The target was a bacterial protein containing a cold-shock domain (CSD), a small β-barrel fold known for binding single-stranded nucleic acids.

Target sequence: MQKGIIKKIDYIKGFGFILTEDEDEVFFNFRDVHPKFKNKVFKEGETVGFDLKREMKGDRAINLRQV

Starting binder, a helical miniprotein of 84 residues: NNGGTIAERAEENREDAKIMVIAMKKFADAIRQSKDPSELIRMAEKFFKDVREIVAEMVDPELRKEMQRITDEGEKELERIINQ

The predicted pose of the binder on its target:
Amino acid sequence: MQKGIIKKIDYIKGFGFILTEDEDEVFFNFRDVHPKFKNKVFKEGETVGFDLKREMKGDRAINLRQV
Amino acid sequence: NNGGTIAERAEENREDAKIMVIAMKKFADAIRQSKDPSELIRMAEKFFKDVREIVAEMVDPELRKEMQRITDEGEKELERIINQ
């Protein structure tokens, strides 16, 4: 599990970006939020936990969670 | 009559509508459960403003009308929660 800060979140389109400790940006979709937190409203500036999933188009954050 | 087909724009509008309705419910539930919802309320108010702008641009008039009613009901529910 890694930690990062939500840099951007779009509640209309259901996605956002996390700034990692390595200063990389990692995309997440609301579908990839950990099931225990599916009803949580995440916000910009919030520290979150996540796992990296490697994809052909680039890395994606999954299992997004409150920490 | 612009760059994208009407059918493609209508499908995008339907997907946006589904996401918006889910988000309305999440905001309402989060605000009900919060001991100090002031930031959540500000976030919800911005969300509803953005929703109205997108709904006004929906290409299917029946979906636009439905989403206008749902948005109005969601804002009234938010007001009710805030004033409790």
């Amino acid at each position: 599990m890694q930690k990062g800060i939500i840099k951007k979140i779009d509640y209309i389109k259901g996605f956002g970006f996390i700034l990692t400790e390595d200063e990389d940006e990692v995309f997440f979709n609301f579908r990839d939020v950990h099931p225990k937190f599916k009803n949580k409203v995440f916000k910009e500036g919030e520290t979150v936990g996540f796992d990296l999933k490697r994809e052909m188009k680039g890395d994606r954050a999954i299992n997004l969670r409150q920490v | 009559n612009n760059g994208g087909t009407i059918a493609e724009r209508a499908e995008e509008n339907r997907e946006d509508a589904k996401i918006m309705v889910i988000a309305m419910k999440k905001f309402a539930d989060a605000i009900r459960q919060s001991k100090d919802p002031s930031e959540l309320i500000r976030m919800a108010e911005k969300f509803f403003k953005d929703v109205r702008e997108i709904v006004a641009e929906m290409v299917d008039p029946e979906l636009r009308k439905e989403m206008q009613r749902i948005t109005d009901e969601g804002e009234k529910e938010l007001e009710r929660i805030i004033n409790q």

The site lay mainly on two target loops, one carrying Tyr11, Ile12 and Lys13, the other running from Lys38 through Val41 to Lys43. Together they presented hydrophobic side chains and positively charged lysines to the binder's first two helices. All structures and effects on binding described here were computed, and none was tested by experiment.

The first mutant, E12A/I19L/F27I, altered helix 1 of the binder. Glu12 had formed a salt bridge with target Lys13, Ile19 had rested against the same lysine, and Phe27 had contacted target Tyr11 and Val41. It ranked far worse than the starting design. No reliable bound arrangement emerged, and the effects of losing a charge and reshaping two hydrophobic side chains could not be separated.

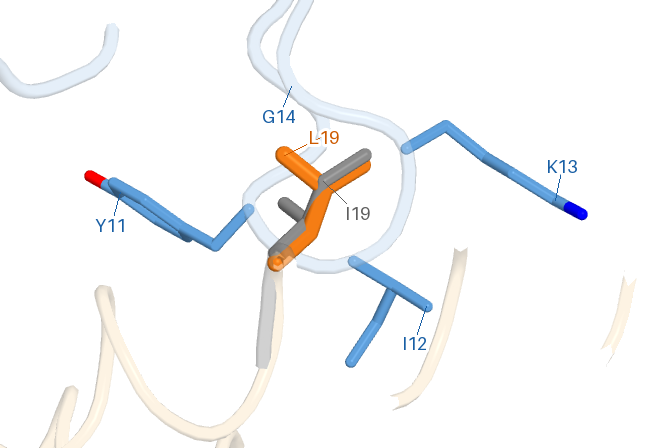
I19L overlaid on the earlier design's pose, with the old side chain in gray, the new one in orange and target Tyr11, Ile12, Lys13 and Gly14 in blue. Dashes in these pictures mark polar contacts in a single prediction; the discussion ignores those that don't recur across predictions.

K26E reversed the charge of binder Lys26, which had hydrogen-bonded to the backbone of target Lys38. Predicted binding was much weaker, and the binder's placement became uncertain. Glutamate cannot donate a hydrogen bond to a backbone carbonyl, which may explain the loss.

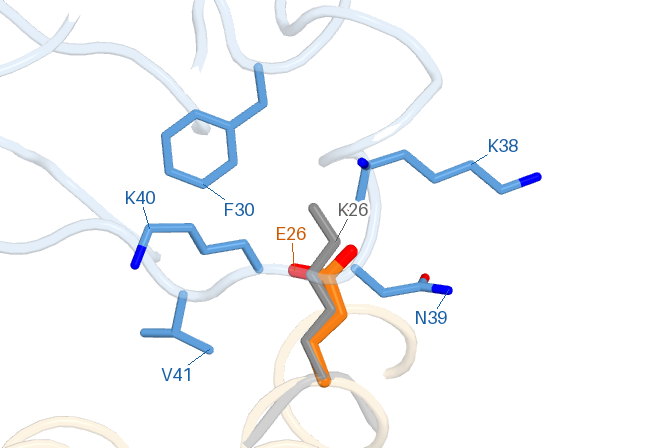
K26E overlaid on the earlier pose, near target Phe30 and Lys38 through Val41.

In E12D/D16S/F27L, the changes fell on binder Glu12 and Asp16, both paired with target Lys13, and on Phe27, which lay against target Tyr11 and Val41. The calculation strongly disfavored this mutant and gave no dependable complex. Poorer charge pairing, loss of the aromatic ring or both could have been responsible.

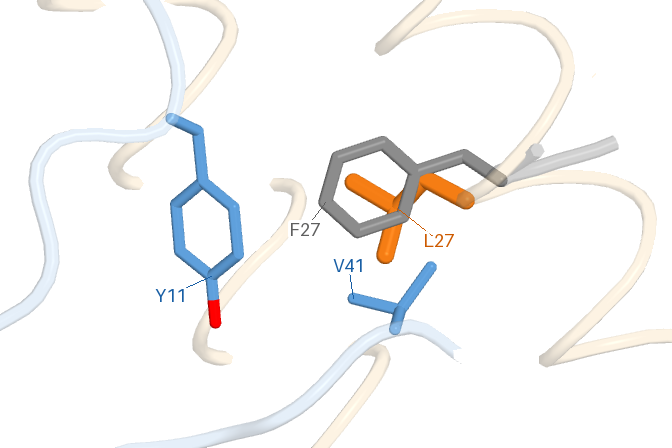
F27L beside target Tyr11 and Val41.

M43Q replaced a methionine on binder helix 2 that had touched target Tyr11 and Lys43. The change was predicted to diminish binding sharply. No clear binding mode remained, perhaps because a polar amide was a poor substitute for a thioether beside the tyrosine ring.

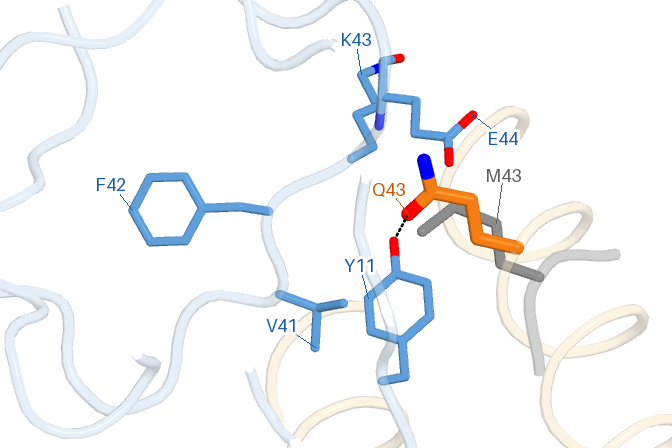
M43Q with target Tyr11 and Val41 through Glu44.

Binder Glu39, changed in E39S, had lain along target Lys43 and formed a salt bridge with it. This mutant ranked far below the starting design and could not be placed reliably. Serine, short and neutral, presumably supplied neither the reach nor the charge.

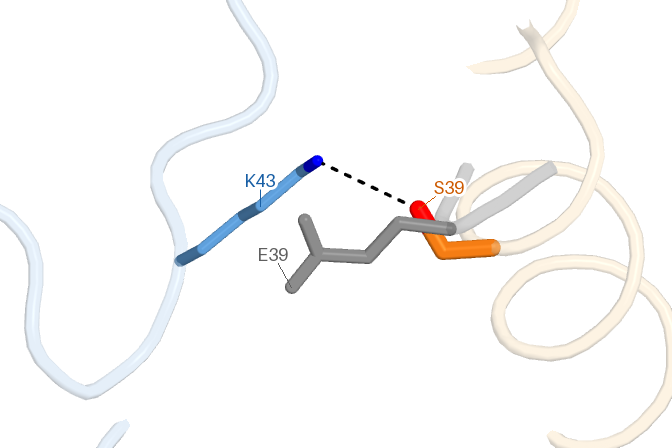
E39S beside target Lys43.

M43F put an aromatic ring where binder Met43 had met target Tyr11 and Lys43. Predicted binding was far weaker, with no well-defined complex. Taken with the glutamine result, this suggested that the position needed a side chain both nonpolar and flexible.

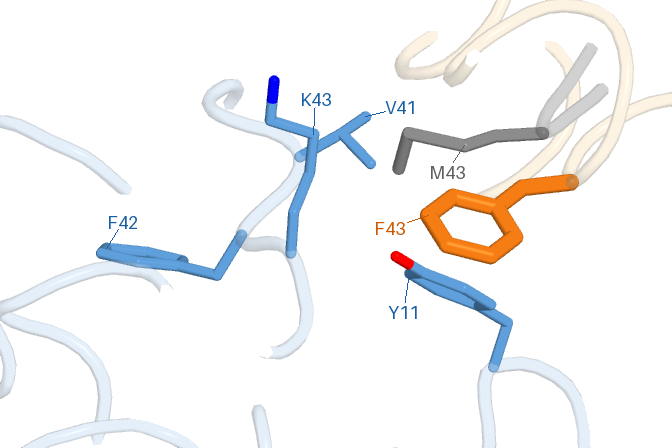
M43F with target Tyr11, Val41, Phe42 and Lys43.

E12F/K26D/I54V involved three separate contacts: binder Glu12 with target Lys13, binder Lys26 with the backbone of target Lys38, and binder Ile54 with target Ile12. The combination was heavily disfavored, and its docking was unresolved. An acid at position 26 had already been costly alone, although the other changes may have contributed.

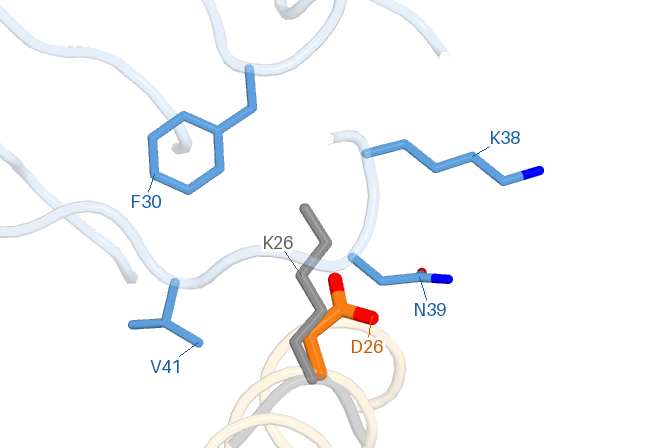
K26D overlaid on the earlier pose, near target Phe30, Lys38, Asn39 and Val41.

F27V changed only the binder phenylalanine that lay against target Tyr11 and Val41. It ranked much worse, leaving no trustworthy model of the complex. Valine was probably too short to span the two target residues, and its β-branched shape is also less suited to a helix.

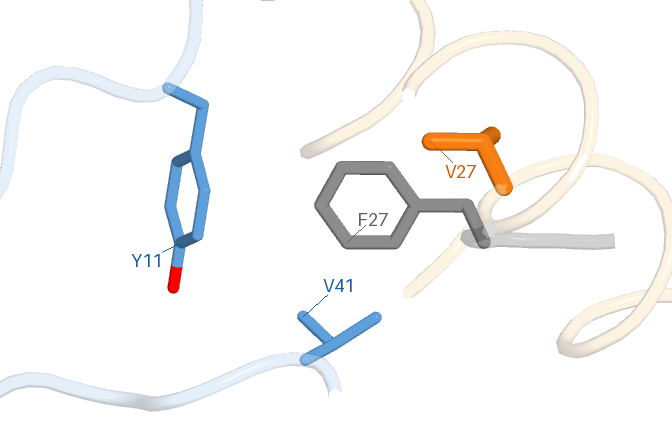
F27V beside target Tyr11 and Val41.

With K26Y, tyrosine replaced the binder lysine that had bonded to the backbone of target Lys38. Binding was predicted to diminish greatly, and the binder had no settled position. Since a neutral residue fared badly here, as the acids had, the likely common cause was loss of lysine's amine and flexible reach.

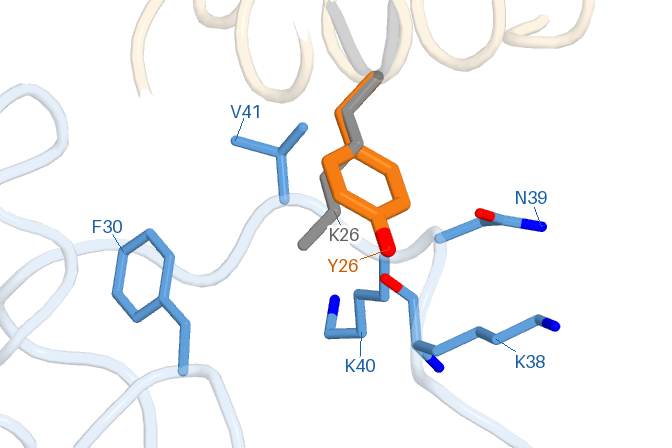
K26Y overlaid on the earlier pose, near target Phe30 and Lys38 through Val41.

A30N enlarged an alanine on binder helix 1 that had only grazed target Val41. Predicted binding was much stronger than for the starting design. The new Asn30 hydrogen-bonded to the backbone of target Asn39 and Val41 and nestled against target Lys40 and Val41. Its amide, able both to donate and to accept hydrogen bonds, apparently suited the exposed main chain of this loop. The mutant became the best design so far.

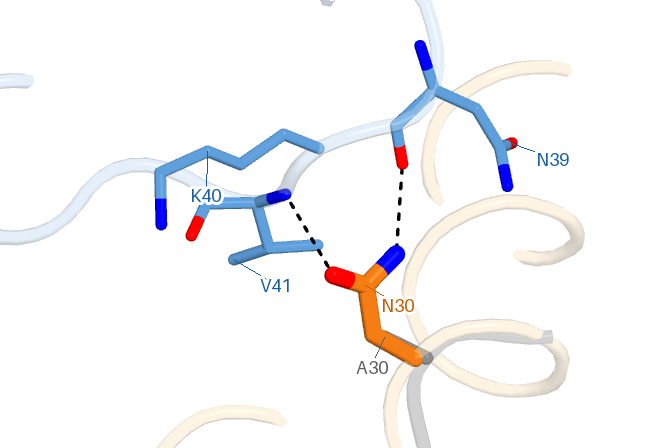
A30N with target Asn39, Lys40 and Val41.

Made from that design, N13D/N30A/Q68K replaced the loop-bonding Asn30 along with binder Asn13 and Gln68, neither of which had a persistent target contact. It ranked far worse than its parent. Ala30 again only brushed target Val41, while the other two positions still made no lasting contact. Given the effect of A30N alone, losing the amide was the likeliest cause, and Asn30 was kept.

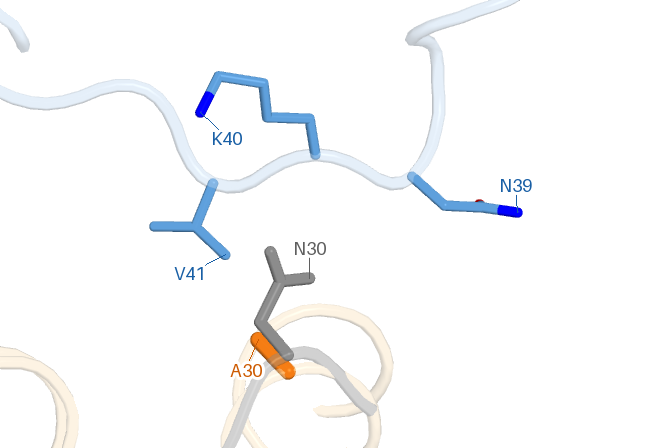
N30A with target Asn39, Lys40 and Val41.

I19Q introduced a polar side chain where binder Ile19 had leaned on target Lys13. The calculation favored it over the best design so far. Gln19 made only glancing contact with target Tyr11 and Ile12, and binder Asp50 lost its contact with target Ile12, so the contacts did not explain the gain. The change was carried forward with A30N.

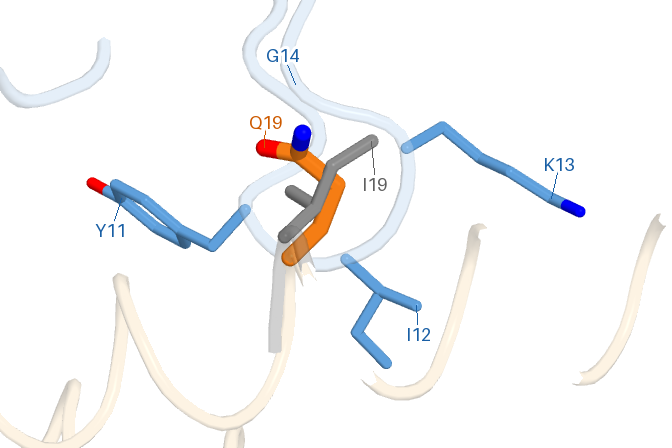
I19Q with target Tyr11, Ile12, Lys13 and Gly14.

L40K exchanged a leucine on binder helix 2, previously in contact with target Val41, for lysine. Predicted binding fell steeply, and no convincing complex was obtained. A positive charge was probably ill suited to a hydrophobic contact on a loop already rich in lysines.

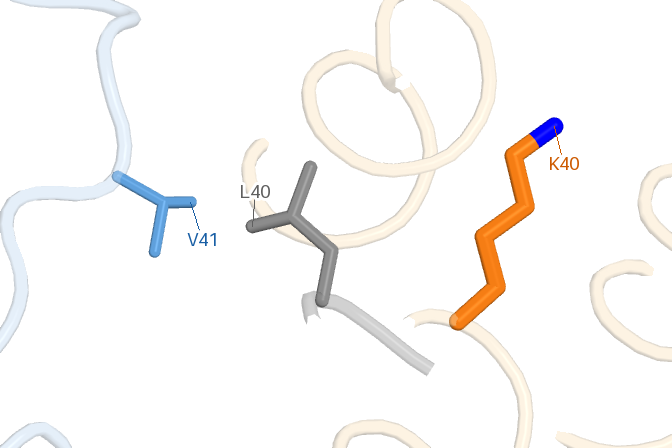
L40K overlaid on the earlier pose, beside target Val41.

A23M/I54A/G74Q made one change in each binder helix. Ala23 had scarcely reached target Tyr11, Ile54 had sat against target Ile12, and Gly74 had no regular target partner. The mutant was predicted to boost binding and became the best design so far, with all three changes retained.

Met23 now contacted target Tyr11, Phe30 and Val41, whereas Ala54 largely withdrew from target Ile12. Binder Gln19 also gained a hydrogen bond to the backbone of target Tyr11 and settled against target Ile12 and Gly14. Methionine filling a hydrophobic space between the loops was a plausible explanation, but no mutant isolated its contribution.

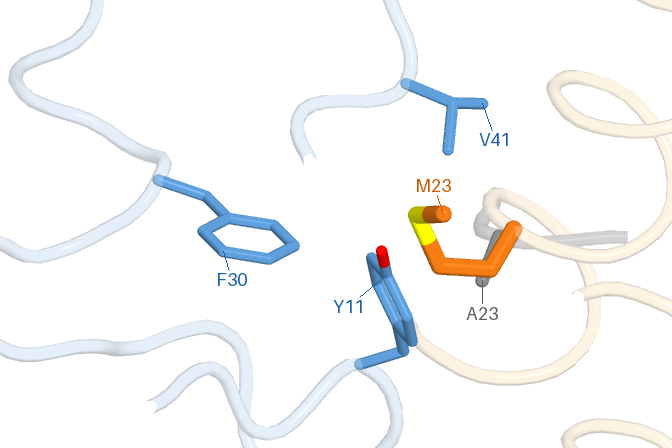
A23M with target Tyr11, Phe30 and Val41.

Q19Y then replaced the binder glutamine that bonded to the backbone of target Tyr11 and touched target Ile12 and Gly14. It was strongly disfavored relative to the best design so far. Tyr19 kept only the Gly14 contact, suggesting that the bulky ring could not reproduce the amide's fit against the main chain.

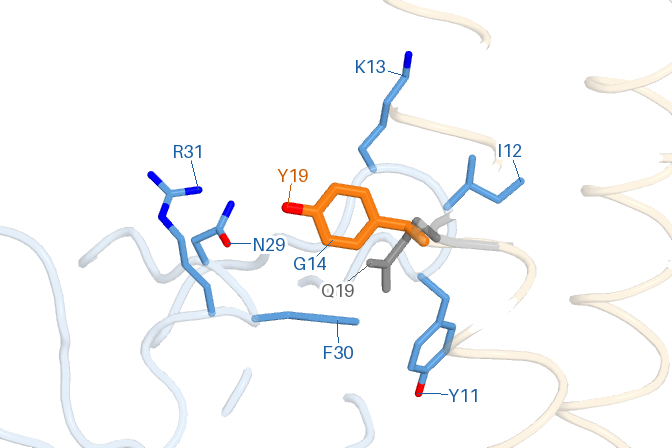
Q19Y with target Tyr11 through Gly14 and Asn29 through Arg31.

Binder Val51, on helix 2, had been in contact with target Ile12 before the change V51Y. This mutant ranked far worse. Despite its size, Tyr51 hardly met Ile12, and binder Gln19 lost its hydrogen bond to target Tyr11. The ring may have been too large for the space, disturbing the fit of the neighboring loop.

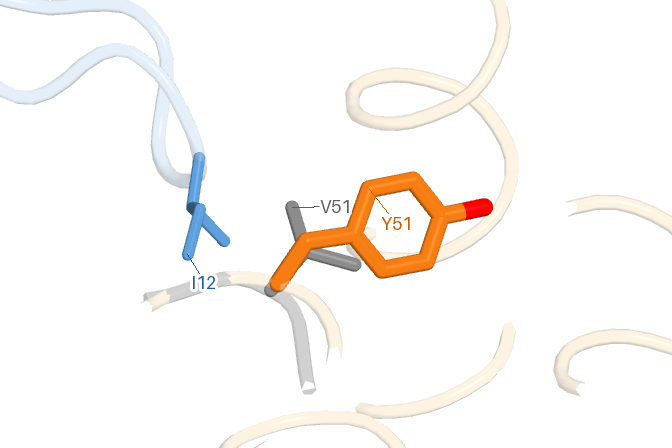
V51Y beside target Ile12.

F27L/F47L/A54R altered binder Phe27, which contacted target Tyr11 and Val41, binder Phe47, which also contacted Tyr11, and binder Ala54, at the edge of target Ile12. Predicted binding was much weaker. Leu27 held only Val41, and Leu47 merely skimmed Tyr11 and Ile12. Arg54 reached Ile12 and formed a salt bridge with target Asp10, but lay close to the positive charge of target Lys13. Target Val41 also lost its hydrogen bond with binder Asn30 and its contact with binder Leu40. The new salt bridge apparently could not offset the looser packing and possible repulsion, although no single change could be blamed.

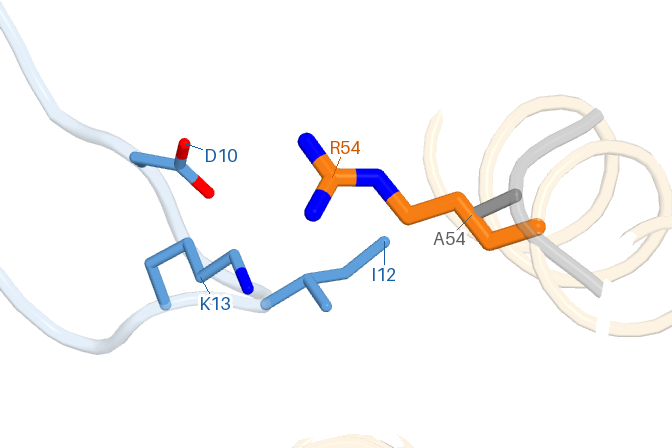
A54R with target Asp10, Ile12 and Lys13.

The best design overall carried I19Q/A23M/A30N/I54A/G74Q. It ranked far better than the starting design, and its interface was modeled with confidence.

Final sequence: NNGGTIAERAEENREDAKQMVIMMKKFADNIRQSKDPSELIRMAEKFFKDVREAVAEMVDPELRKEMQRITDEQEKELERIINQ

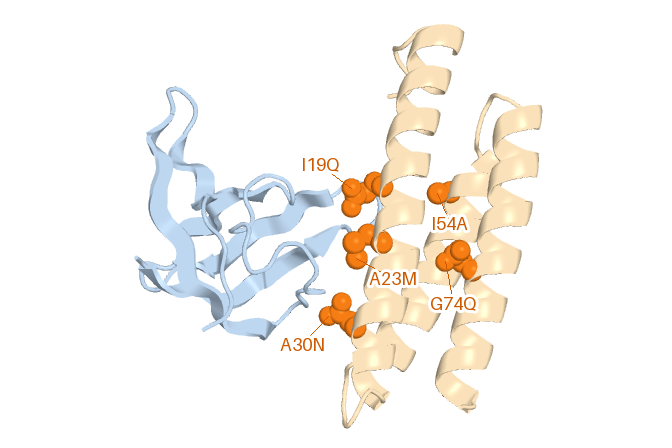
The whole final complex, with the target in pale blue, the binder in pale orange and side chains that differ from the start as orange spheres.

The predictions favored a binder that covered the hydrophobic center of the site with closely fitting side chains. Around target Tyr11, Phe30 and Val41, these were the binder's aromatic Phe27 and Phe47 and its nonpolar Met23 and Leu40, although positions 23 and 47 were changed only in combination with others. Binder Met20 and Val51 covered target Ile12, and methionine was preferred to glutamine or phenylalanine at binder position 43.

Around that center, the calculation favored hydrogen bonds to the target's backbone, made by the amides of binder Gln19 and Asn30 and the amine of Lys26. Binder acids met the target's lysines, with Glu39 paired to Lys43, and Glu12 and Asp16, neither changed alone, paired to Lys13. The predictions argued against shrinking binder Phe27, putting tyrosine at binder position 19, 26 or 51, placing a lysine against target Val41, and giving up the backbone hydrogen bonds or the salt bridge to target Lys43.